Target, the cyclophilin TM1367-like domain-containing protein from Bacteria: MERKIVLKTGRHTIDVILKEAPLAKKIYNALPFESKAHIWGKEIYFEIPVSAGIEHPVNEVEKRDIAYWPEGRYLRLFFGSTPISKGENPIPASEVEVIGKVTSNYNEFEKVGPGDKITEETHLDAETDGQER
Starting antibody Fv, heavy chain H: and light chain L:, each numbered sequentially: VH: EVQLVESGGGVVQPGGSLRLSCAASGFTFSSKAMHWVRQAPGKGLEWVSVILYGSSHIYYADSVKGRFSISRDDSKNSLYLQMNSLRTEDTALYYCAKLNLIPPPSSSGNGDYSNVWGQGTTVTVSS VL: QSVLTQPPSASGTPGQRVTISCSGSSSNVNIDEVNWYQQLPGTAPKLLIYSADRRPSGVPDRFSGSKSGTSASLAISGLQSEDEADYYCAAPGKGYPQVFGGGTKLTVL

Modelled complex:
Amino acid sequence: MERKIVLKTGRHTIDVILKEAPLAKKIYNALPFESKAHIWGKEIYFEIPVSAGIEHPVNEVEKRDIAYWPEGRYLRLFFGSTPISKGENPIPASEVEVIGKVTSNYNEFEKVGPGDKITEETHLDAETDGQER
Amino acid sequence: EVQLVESGGGVVQPGGSLRLSCAASGFTFSSKAMHWVRQAPGKGLEWVSVILYGSSHIYYADSVKGRFSISRDDSKNSLYLQMNSLRTEDTALYYCAKLNLIPPPSSSGNGDYSNVWGQGTTVTVSS
Amino acid sequence: QSVLTQPPSASGTPGQRVTISCSGSSSNVNIDEVNWYQQLPGTAPKLLIYSADRRPSGVPDRFSGSKSGTSASLAISGLQSEDEADYYCAAPGKGYPQVFGGGTKLTVL
């Protein structure tokens, strides 16, 4: 089963496909959330109300990865170099578990600024919200 | 309360070596990025090196690459800086610092995610 | 580590508001993640502001941070004699997890 979520900020949307993993399922089942964006180079991160450990820790991430950092309760979205990167690929500041991939156009990532409101919803919830308009 | 205590400074000749130590307490050392920052007499702060959790990533200022080696021993809550091929321009007060790269959502002056500096240890390189 | 520029000095009298600027290139530093440190004479630096405008608990609210474009500012309102110190901005830079500004010596007249 492919779990899809949507991150909404203003008029922009970021589509995410979650991995088949217990952590990703726990986050999916707790949706929706509302968060504030933080920016760290070409990384967007924001707090979610899910506390969990990680089972598949990594020190390396790829562009389009969305990951979870348990100490901050952050979802972390990587779309390019972070301040500690040596090239164009992201290096995370902390150990994370990758929980999915972003499928949207990169241009939508770059429109997210510090303090922007983000809502995190299932794909089905996002469609229902649009129909109510 | 978070504490960082540096030691191992001293006077050495150019070309010599020193090993600095930093004893940490009051926080979960193994999961934190740990830094060395130096300050030459009458000068500003200069970042030297960082080692991330579990020694996963290590970075050096260009001025010390190839001469300095940062390490950590998480079982002893200790940070180290091995300084080789020392030069007179390495003369400084060396600080151990716990600096967040990404702050936690409820950052405070207390506890596990506080930003804390030690008092420093002096290294003097003179002939 | 000259990629962050601060004025070398600033001054004010007790009760005044003083600002200290920190500017950098967007290609070389992330000014949105600027921290501000206070270094009192003979002491270690202390964090005053993180993430440009957030204040840790225990730091008086007369210290505030802001950013605009490629610049950040530290503001000190209600200046007190104990504020006489060196002030450093710091931010992530390209290939450097932390880059410090040159420092600003604040004198309270």

Every structure and every outcome below was computed by a structure prediction model that also judged the interface, and none has been checked by experiment.

## Variant 1: H:Tyr53, H:Pro105, L:Pro92

The substitutions were arginine in place of H:Tyr53, phenylalanine in place of H:Pro105 and phenylalanine in place of L:Pro92. H:Tyr53, in CDR-H2, lay against the target's Asn59, Ser94 and Glu95, and its side chain hydrogen-bonded to the backbone of Ser94 and Glu95. H:Pro105, in CDR-H3, contacted target Glu47, Gly72 and Tyr74, while L:Pro92, in CDR-L3, met target Pro83.

The variant was a far poorer predicted binder than the starting design, which stayed the current lead. The model could not settle on how the chains dock, so no new contacts can be read. All three side chains grew or changed character, and the loss cannot be assigned to one.

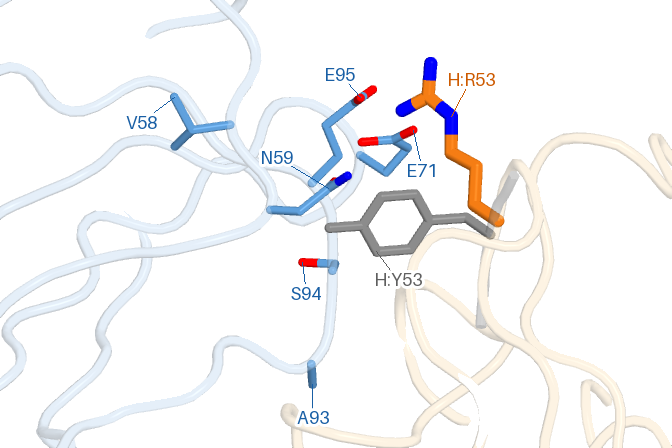
Arginine (orange) in place of H:Tyr53 (gray), laid onto the earlier design's pose, with target residues Val58, Asn59, Glu71, Ala93, Ser94 and Glu95 in blue. The close-ups each come from a single predicted structure, whose polar contacts are dashed; the text goes by what most predictions agree on, which may be fewer bonds.

## Variant 2: H:Leu101, L:Lys94, L:Tyr96

Here valine stood in place of H:Leu101, leucine in place of L:Lys94 and phenylalanine in place of L:Tyr96. H:Leu101, in CDR-H3, sat against target Trp40, Ile84 and Ala93, with a backbone hydrogen bond to Trp40. In CDR-L3, L:Lys94 had no lasting contact and L:Tyr96 only grazed target Pro83.

In silico, this variant underperformed the current lead, which was kept. H:Val101 still met Trp40 and Ala93 but lost Ile84 and the backbone bond, probably in part because valine is smaller. The new light-chain residues only grazed Pro83, and L:Glu33 and L:Pro92 lost their contacts with Trp40 and Pro83.

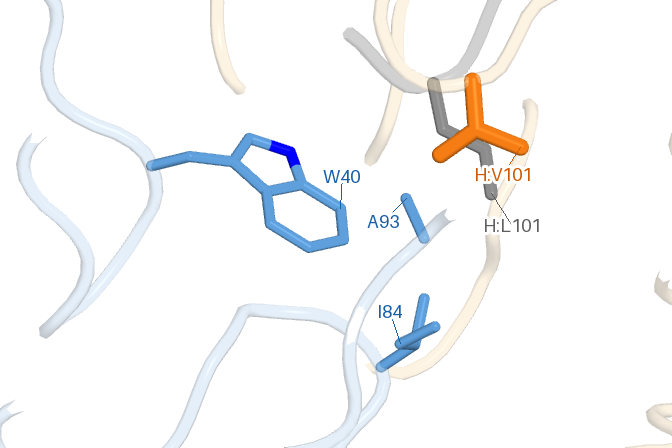
Valine in place of H:Leu101, with target residues Trp40, Ile84 and Ala93.

## Variant 3: H:Ser56, L:Asn30

Alanine took the place of H:Ser56, and aspartate the place of L:Asn30. H:Ser56, in CDR-H2, contacted target Asn59. L:Asn30, in CDR-L1, passed close to target Ile39, Trp40, Gly41 and Pro83 without a firm contact.

A large predicted loss followed, and the current lead stood. The complex was not placed reliably, so its contacts are unknown. One substitution removed a hydroxyl and the other added a negative charge; either might have hurt, and the pair cannot be separated.

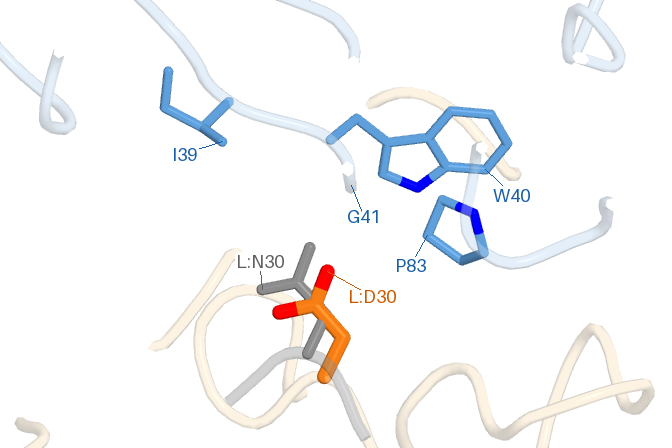
Aspartate in place of L:Asn30, with target residues Ile39, Trp40, Gly41 and Pro83.

## Variant 4: H:Tyr53, L:Pro92

This variant carried phenylalanine in place of H:Tyr53 and leucine in place of L:Pro92. The tyrosine still had its contacts with target Asn59, Ser94 and Glu95 and its bonds to the backbone of the last two; the proline still met Pro83.

It was a poorer predicted binder, so the lead did not change. H:Phe53 kept the tyrosine's neighbors and added Ala93, but its hydrogen bonds were gone, as expected for a ring without a hydroxyl. L:Leu92 touched both Trp40 and Pro83. H:His57 also lost its bond to the backbone of Asn59. Which change drove the ranking is unclear.

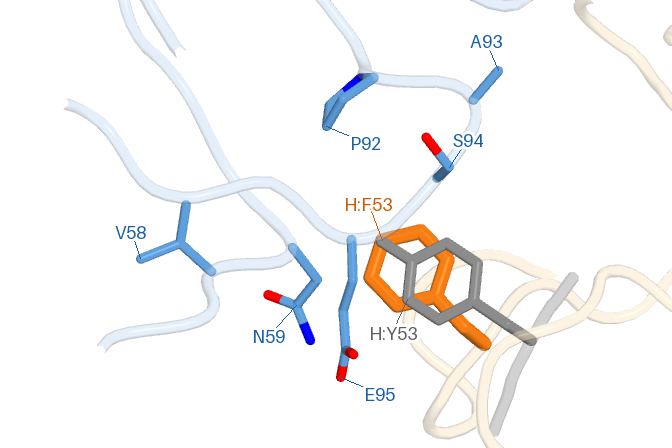
Phenylalanine in place of H:Tyr53, with target residues Val58, Asn59, Pro92, Ala93, Ser94 and Glu95.

## Variant 5: H:Leu101, L:Tyr96

The substitutions were alanine in place of H:Leu101, the residue held against target Trp40, Ile84 and Ala93, and leucine in place of L:Tyr96, which grazed Pro83.

The result was a predicted loss, and the current lead remained. No dependable pose emerged. Alanine offers much less hydrophobic surface than leucine, which may have weakened the hold on Trp40, though the light-chain substitution could have contributed.

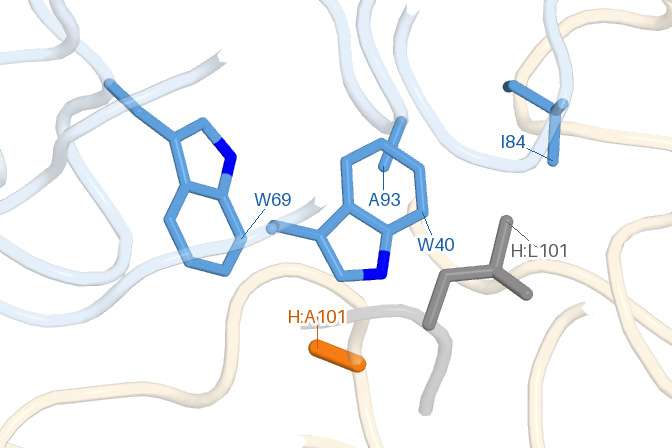
Alanine in place of H:Leu101, laid onto the earlier design's pose, with target residues Trp40, Trp69, Ile84 and Ala93.

## Variant 6: L:Gly95

A single substitution put tyrosine in place of L:Gly95, a CDR-L3 residue that came near target Pro83 and Ser85 without a firm contact.

The variant underperformed the lead in silico and was dropped. L:Tyr95 found no lasting contact of its own, and H:Pro105 lost its contact with target Tyr74. The likely reason is size: the large ring seems to have had no useful place here.

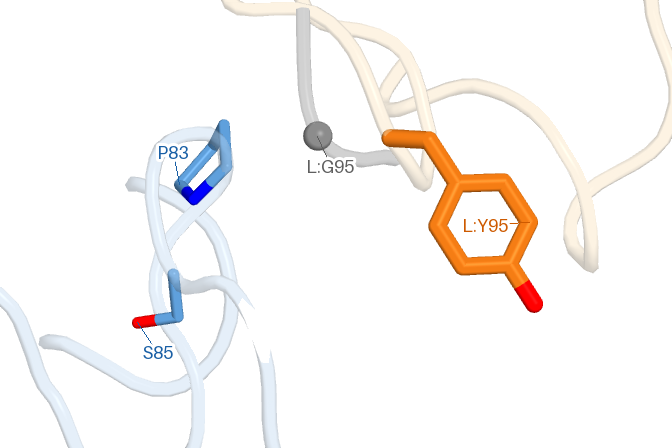
Tyrosine in place of L:Gly95, with target residues Pro83 and Ser85.

## Variant 7: H:Leu52, H:Ile102, H:Pro105

Phenylalanine replaced H:Leu52, glutamine stood in place of H:Ile102, and arginine in place of H:Pro105. H:Leu52, in CDR-H2, skimmed target Ile84, Pro92 and Ala93. H:Ile102, in CDR-H3, was set among target Trp40, Tyr45, Tyr74 and Ala93, and H:Pro105 contacted Glu47, Gly72 and Tyr74.

There was no clear predicted change, and the current lead was retained. H:Phe52 settled against Ile84 and Ala93. H:Gln102 left Tyr74 but hydrogen-bonded to Glu43 and Arg76, and H:Arg105 bonded to His38 and Tyr45. H:Leu101 lost its backbone bond to Trp40. The new polar contacts may have been offset by what was lost.

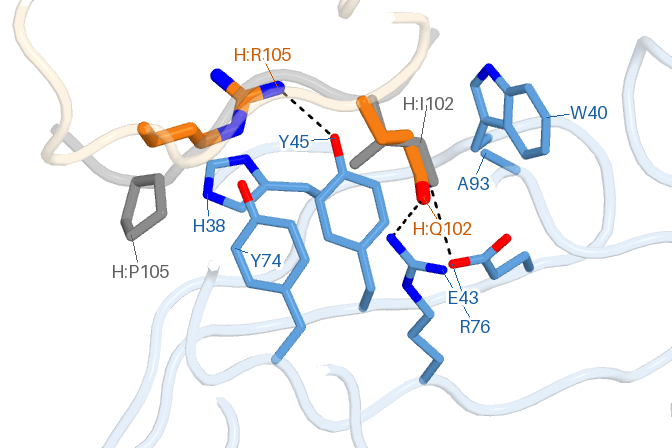
Glutamine in place of H:Ile102 and arginine in place of H:Pro105, with target residues His38, Trp40, Glu43, Tyr45, Tyr74, Arg76 and Ala93.

## Variant 8: H:Tyr53, H:Ile102, H:Pro105

Three heavy-chain residues changed: glutamine in place of H:Tyr53, valine in place of H:Ile102 and asparagine in place of H:Pro105. Their earlier contacts were those already described: Asn59, Ser94 and Glu95 for the tyrosine, the aromatic cluster and Ala93 for the isoleucine, and Glu47, Gly72 and Tyr74 for the proline.

This was a far poorer predicted binder, and the lead was unchanged. Without a trustworthy pose, the contacts offer no explanation, and the three effects cannot be told apart.

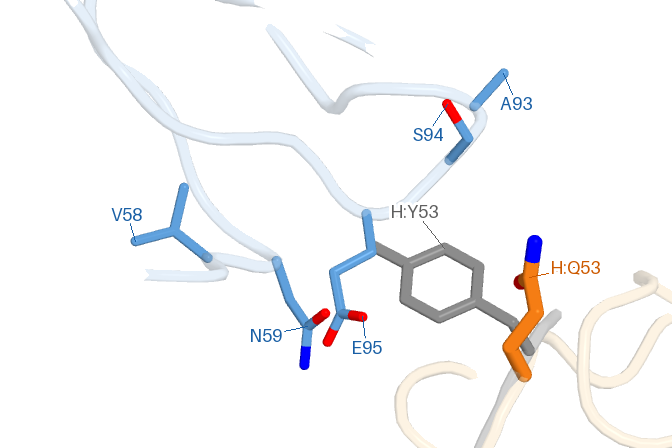
Glutamine in place of H:Tyr53, laid onto the earlier design's pose, with target residues Val58, Asn59, Ala93, Ser94 and Glu95.

## Variant 9: H:Ala33, H:Gly109

Asparagine went in place of H:Ala33, in CDR-H1, and leucine in place of H:Gly109, in CDR-H3. Neither original residue had a lasting contact with the target.

The variant outperformed the lead in silico and became the current lead. The side chain of H:Asn33 hydrogen-bonded to the backbone of target Ala93, which alanine could not do; this probably helped. H:Leu109 still touched nothing on the target, but its share in the gain is untested. Elsewhere, H:His57 moved its bond from the backbone of Asn59 to Glu60, and the backbone bond from H:Leu101 to Trp40 disappeared.

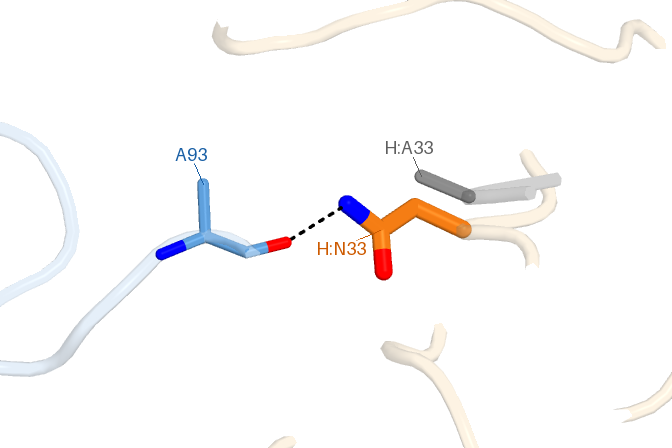
Asparagine in place of H:Ala33, with target residue Ala93.

## Variant 10: H:Ser106

Proline was placed in place of H:Ser106, a CDR-H3 residue without a lasting target contact.

The prediction was essentially level, and the lead from variant 9 was kept. H:Pro106 also stayed clear of the target. L:Arg54 gained a hydrogen bond to target His38, with no visible benefit in the ranking.

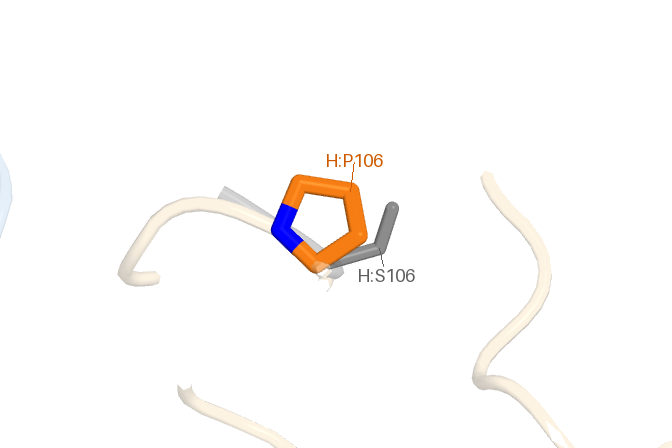
Proline in place of H:Ser106, with no target residue close enough to be drawn.

## Variant 11: H:Asn33, H:His57

Glycine stood in place of H:Asn33, which bonded to the backbone of target Ala93, and arginine in place of H:His57, a CDR-H2 residue that bonded to target Glu60 and lay against Ile91.

The predicted loss was large, and the lead survived. The model gave no reliable pose. Glycine has no side chain with which to replace the asparagine's bond, a plausible part of the loss, but the arginine's effect was not isolated.

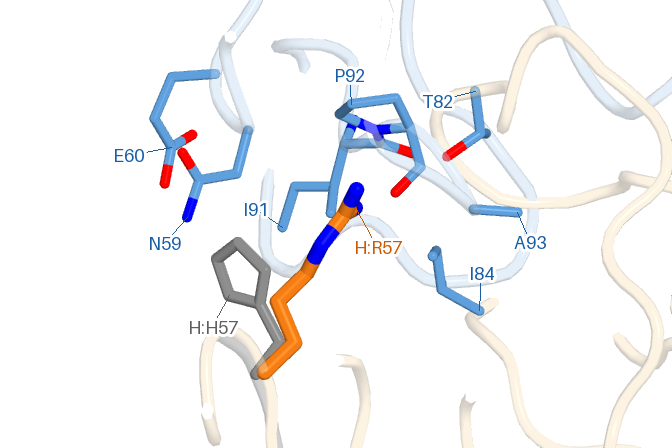
Arginine in place of H:His57, laid onto the earlier design's pose, with target residues Asn59, Glu60, Thr82, Ile84, Ile91, Pro92 and Ala93.

## Variant 12: H:Tyr53

Glycine alone was put in place of H:Tyr53. In the current lead, the tyrosine met target Asn59, Ala93, Ser94 and Glu95 and bonded to the backbone of Ser94.

The ranking hardly moved, so the lead stayed put. H:Gly53 only skimmed Glu95, while H:His57 exchanged its bond to Glu60 for one to the backbone of Asn59. The lost contacts suggest a penalty that the prediction did not show; the tyrosine may contribute less than its many neighbors imply.

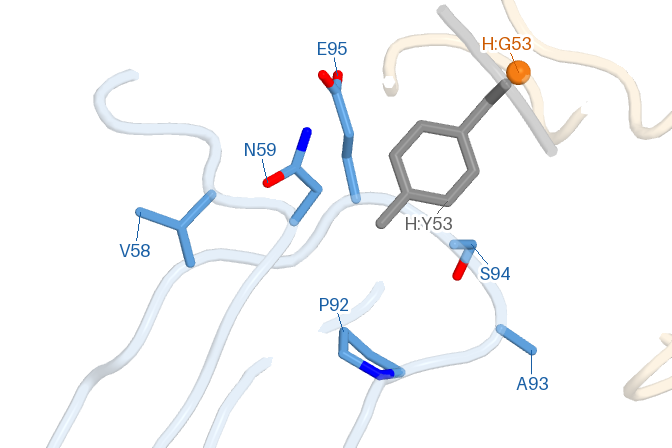
Glycine in place of H:Tyr53, with target residues Val58, Asn59, Pro92, Ala93, Ser94 and Glu95.

## Variant 13: H:Tyr59

Serine was tested in place of H:Tyr59. This CDR-H2 tyrosine lay against target Ile84 and Lys86, and its side chain bonded to the backbone of Ile84.

A predicted gain made this variant the current lead. H:Ser59 had no lasting contact, but H:Leu52 now rested against Ile84, H:Tyr53 bonded to the backbone of Glu95, and L:Pro92 reached Trp40. The smaller serine may have given its neighbors room to settle.

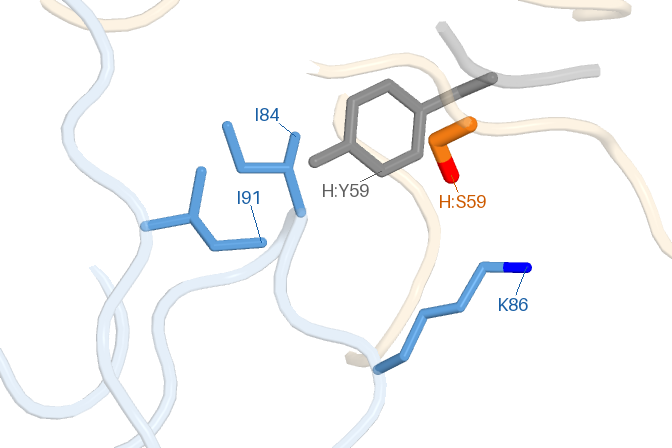
Serine in place of H:Tyr59, with target residues Ile84, Lys86 and Ile91.

## Variant 14: H:Tyr53, H:Ile102

Arginine was placed in place of H:Tyr53 and leucine in place of H:Ile102. The tyrosine contacted target Asn59, Ser94 and Glu95, with bonds to the backbone of the last two; the isoleucine met Trp40, Tyr45, Tyr74 and Ala93.

The pair was a far poorer predicted binder, and the lead from variant 13 held. H:Arg53 formed a salt bridge with Glu95, as opposite charges can, but lost Asn59 and Ser94. H:Leu102 kept all the isoleucine's neighbors. These contacts do not fully explain so large a drop.

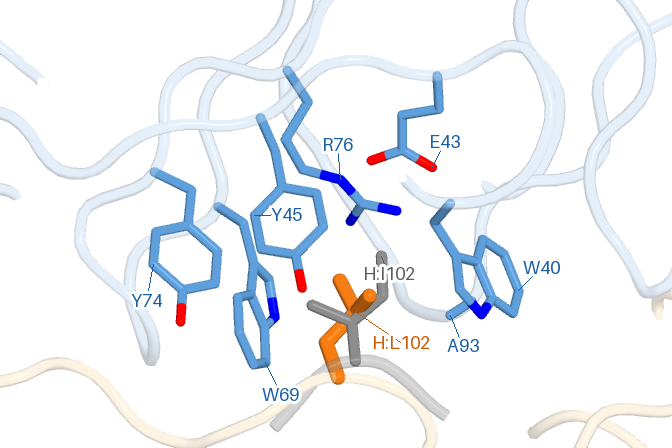
Leucine in place of H:Ile102, with target residues Trp40, Glu43, Tyr45, Trp69, Tyr74, Arg76 and Ala93.

## Variant 15: H:Pro105, L:Ala52, L:Pro92

The substitutions were serine in place of H:Pro105, asparagine in place of L:Ala52 and alanine in place of L:Pro92. H:Pro105 contacted target Gly72 and Tyr74, L:Ala52 in CDR-L2 had no lasting contact, and L:Pro92 touched Trp40 and Pro83.

This was a better predicted binder and became the current lead. H:Ser105 met Glu47 and Gly72, and its side chain bonded to the backbone of Gly72, a polar contact proline's side chain cannot make. L:Asn52 only skimmed Pro114, and L:Ala92 kept Pro83 alone. The serine's bond is a plausible contributor, but the gain belongs to the set.

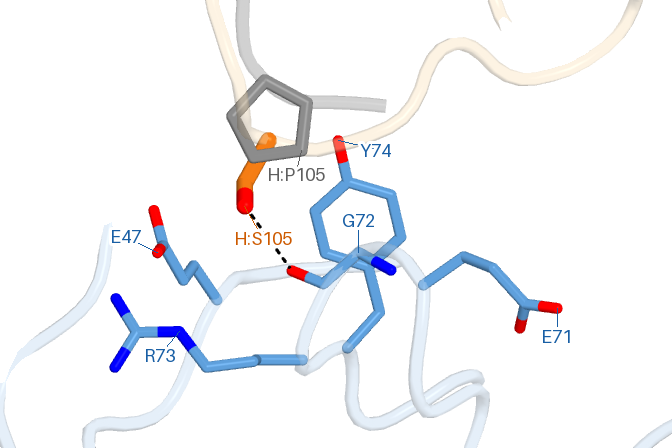
Serine in place of H:Pro105, with target residues Glu47, Glu71, Gly72, Arg73 and Tyr74.

## Variant 16: H:Tyr53, H:Ile58

Leucine was introduced in place of both H:Tyr53 and H:Ile58. The tyrosine met target Asn59, Ala93, Ser94 and Glu95 and bonded to the backbone of Ser94 and Glu95; H:Ile58, also in CDR-H2, only brushed Lys86.

The variant fell far behind in silico, leaving the lead from variant 15 in place. H:Leu53 kept Ser94 and Glu95 but, lacking a hydroxyl, made no hydrogen bond. H:Leu58 brushed Lys86 as before. Backbone bonds from H:Pro104 to Tyr74 and from L:Tyr96 to Pro83 were also lost, so the drop has no single clear source.

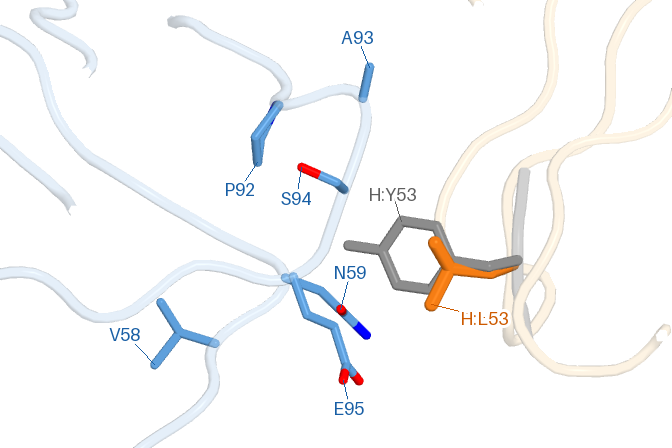
Leucine in place of H:Tyr53, with target residues Val58, Asn59, Pro92, Ala93, Ser94 and Glu95.

## The final design

The best design overall was variant 15, a far better predicted binder than the starting design. It combined H:Asn33, H:Ser59, H:Ser105, H:Leu109, L:Asn52 and L:Ala92.

Final design: VH: EVQLVESGGGVVQPGGSLRLSCAASGFTFSSKNMHWVRQAPGKGLEWVSVILYGSSHISYADSVKGRFSISRDDSKNSLYLQMNSLRTEDTALYYCAKLNLIPPSSSSLNGDYSNVWGQGTTVTVSS VL: QSVLTQPPSASGTPGQRVTISCSGSSSNVNIDEVNWYQQLPGTAPKLLIYSNDRRPSGVPDRFSGSKSGTSASLAISGLQSEDEADYYCAAAGKGYPQVFGGGTKLTVL

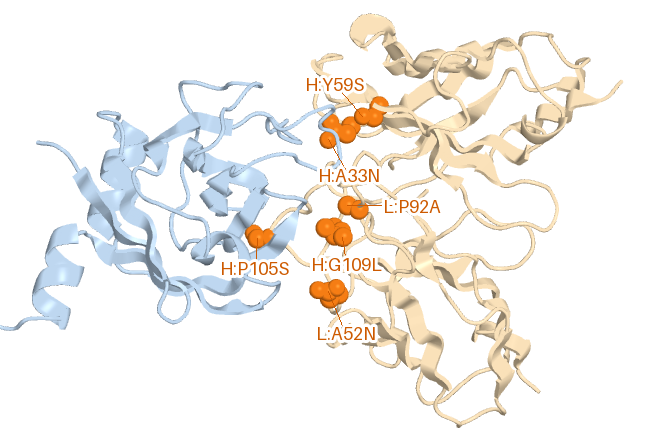
The whole final complex, with the target in pale blue, the binder in pale orange and the side chains that differ from the start as orange spheres.

## What this target wants from a binder

The predictions favored a hydrophobic center in CDR-H3. H:Leu101 lay against target Trp40 and Ala93, and both smaller replacements ranked lower, though each came with other substitutions. H:Ile102 sat among Trp40, Tyr45, Trp69 and Tyr74. Glutamine there held level within a set, so a polar residue was not excluded.

Around that center, short polar side chains that reach the target's backbone looked useful: H:Asn33 at Ala93 and H:Ser105 at Gly72. Both arrived in combinations, so their own shares remain uncertain.

Size mattered at two positions tested alone. Serine was favored over tyrosine at H:59, and glycine over tyrosine at L:95, beside Pro83. At L:92, alanine appeared in a better set, while phenylalanine and leucine appeared in poorer ones.

H:53 calls for caution. Tyrosine made many contacts, yet glycine alone ranked level. Arginine, glutamine, leucine and phenylalanine all appeared in poorer variants, always with other substitutions. The predictions therefore favor keeping tyrosine there, and avoiding arginine even though it can pair with Glu95. They also advise against changing H:Ser56 with L:Asn30, or H:Asn33 with H:His57, in the combinations tried.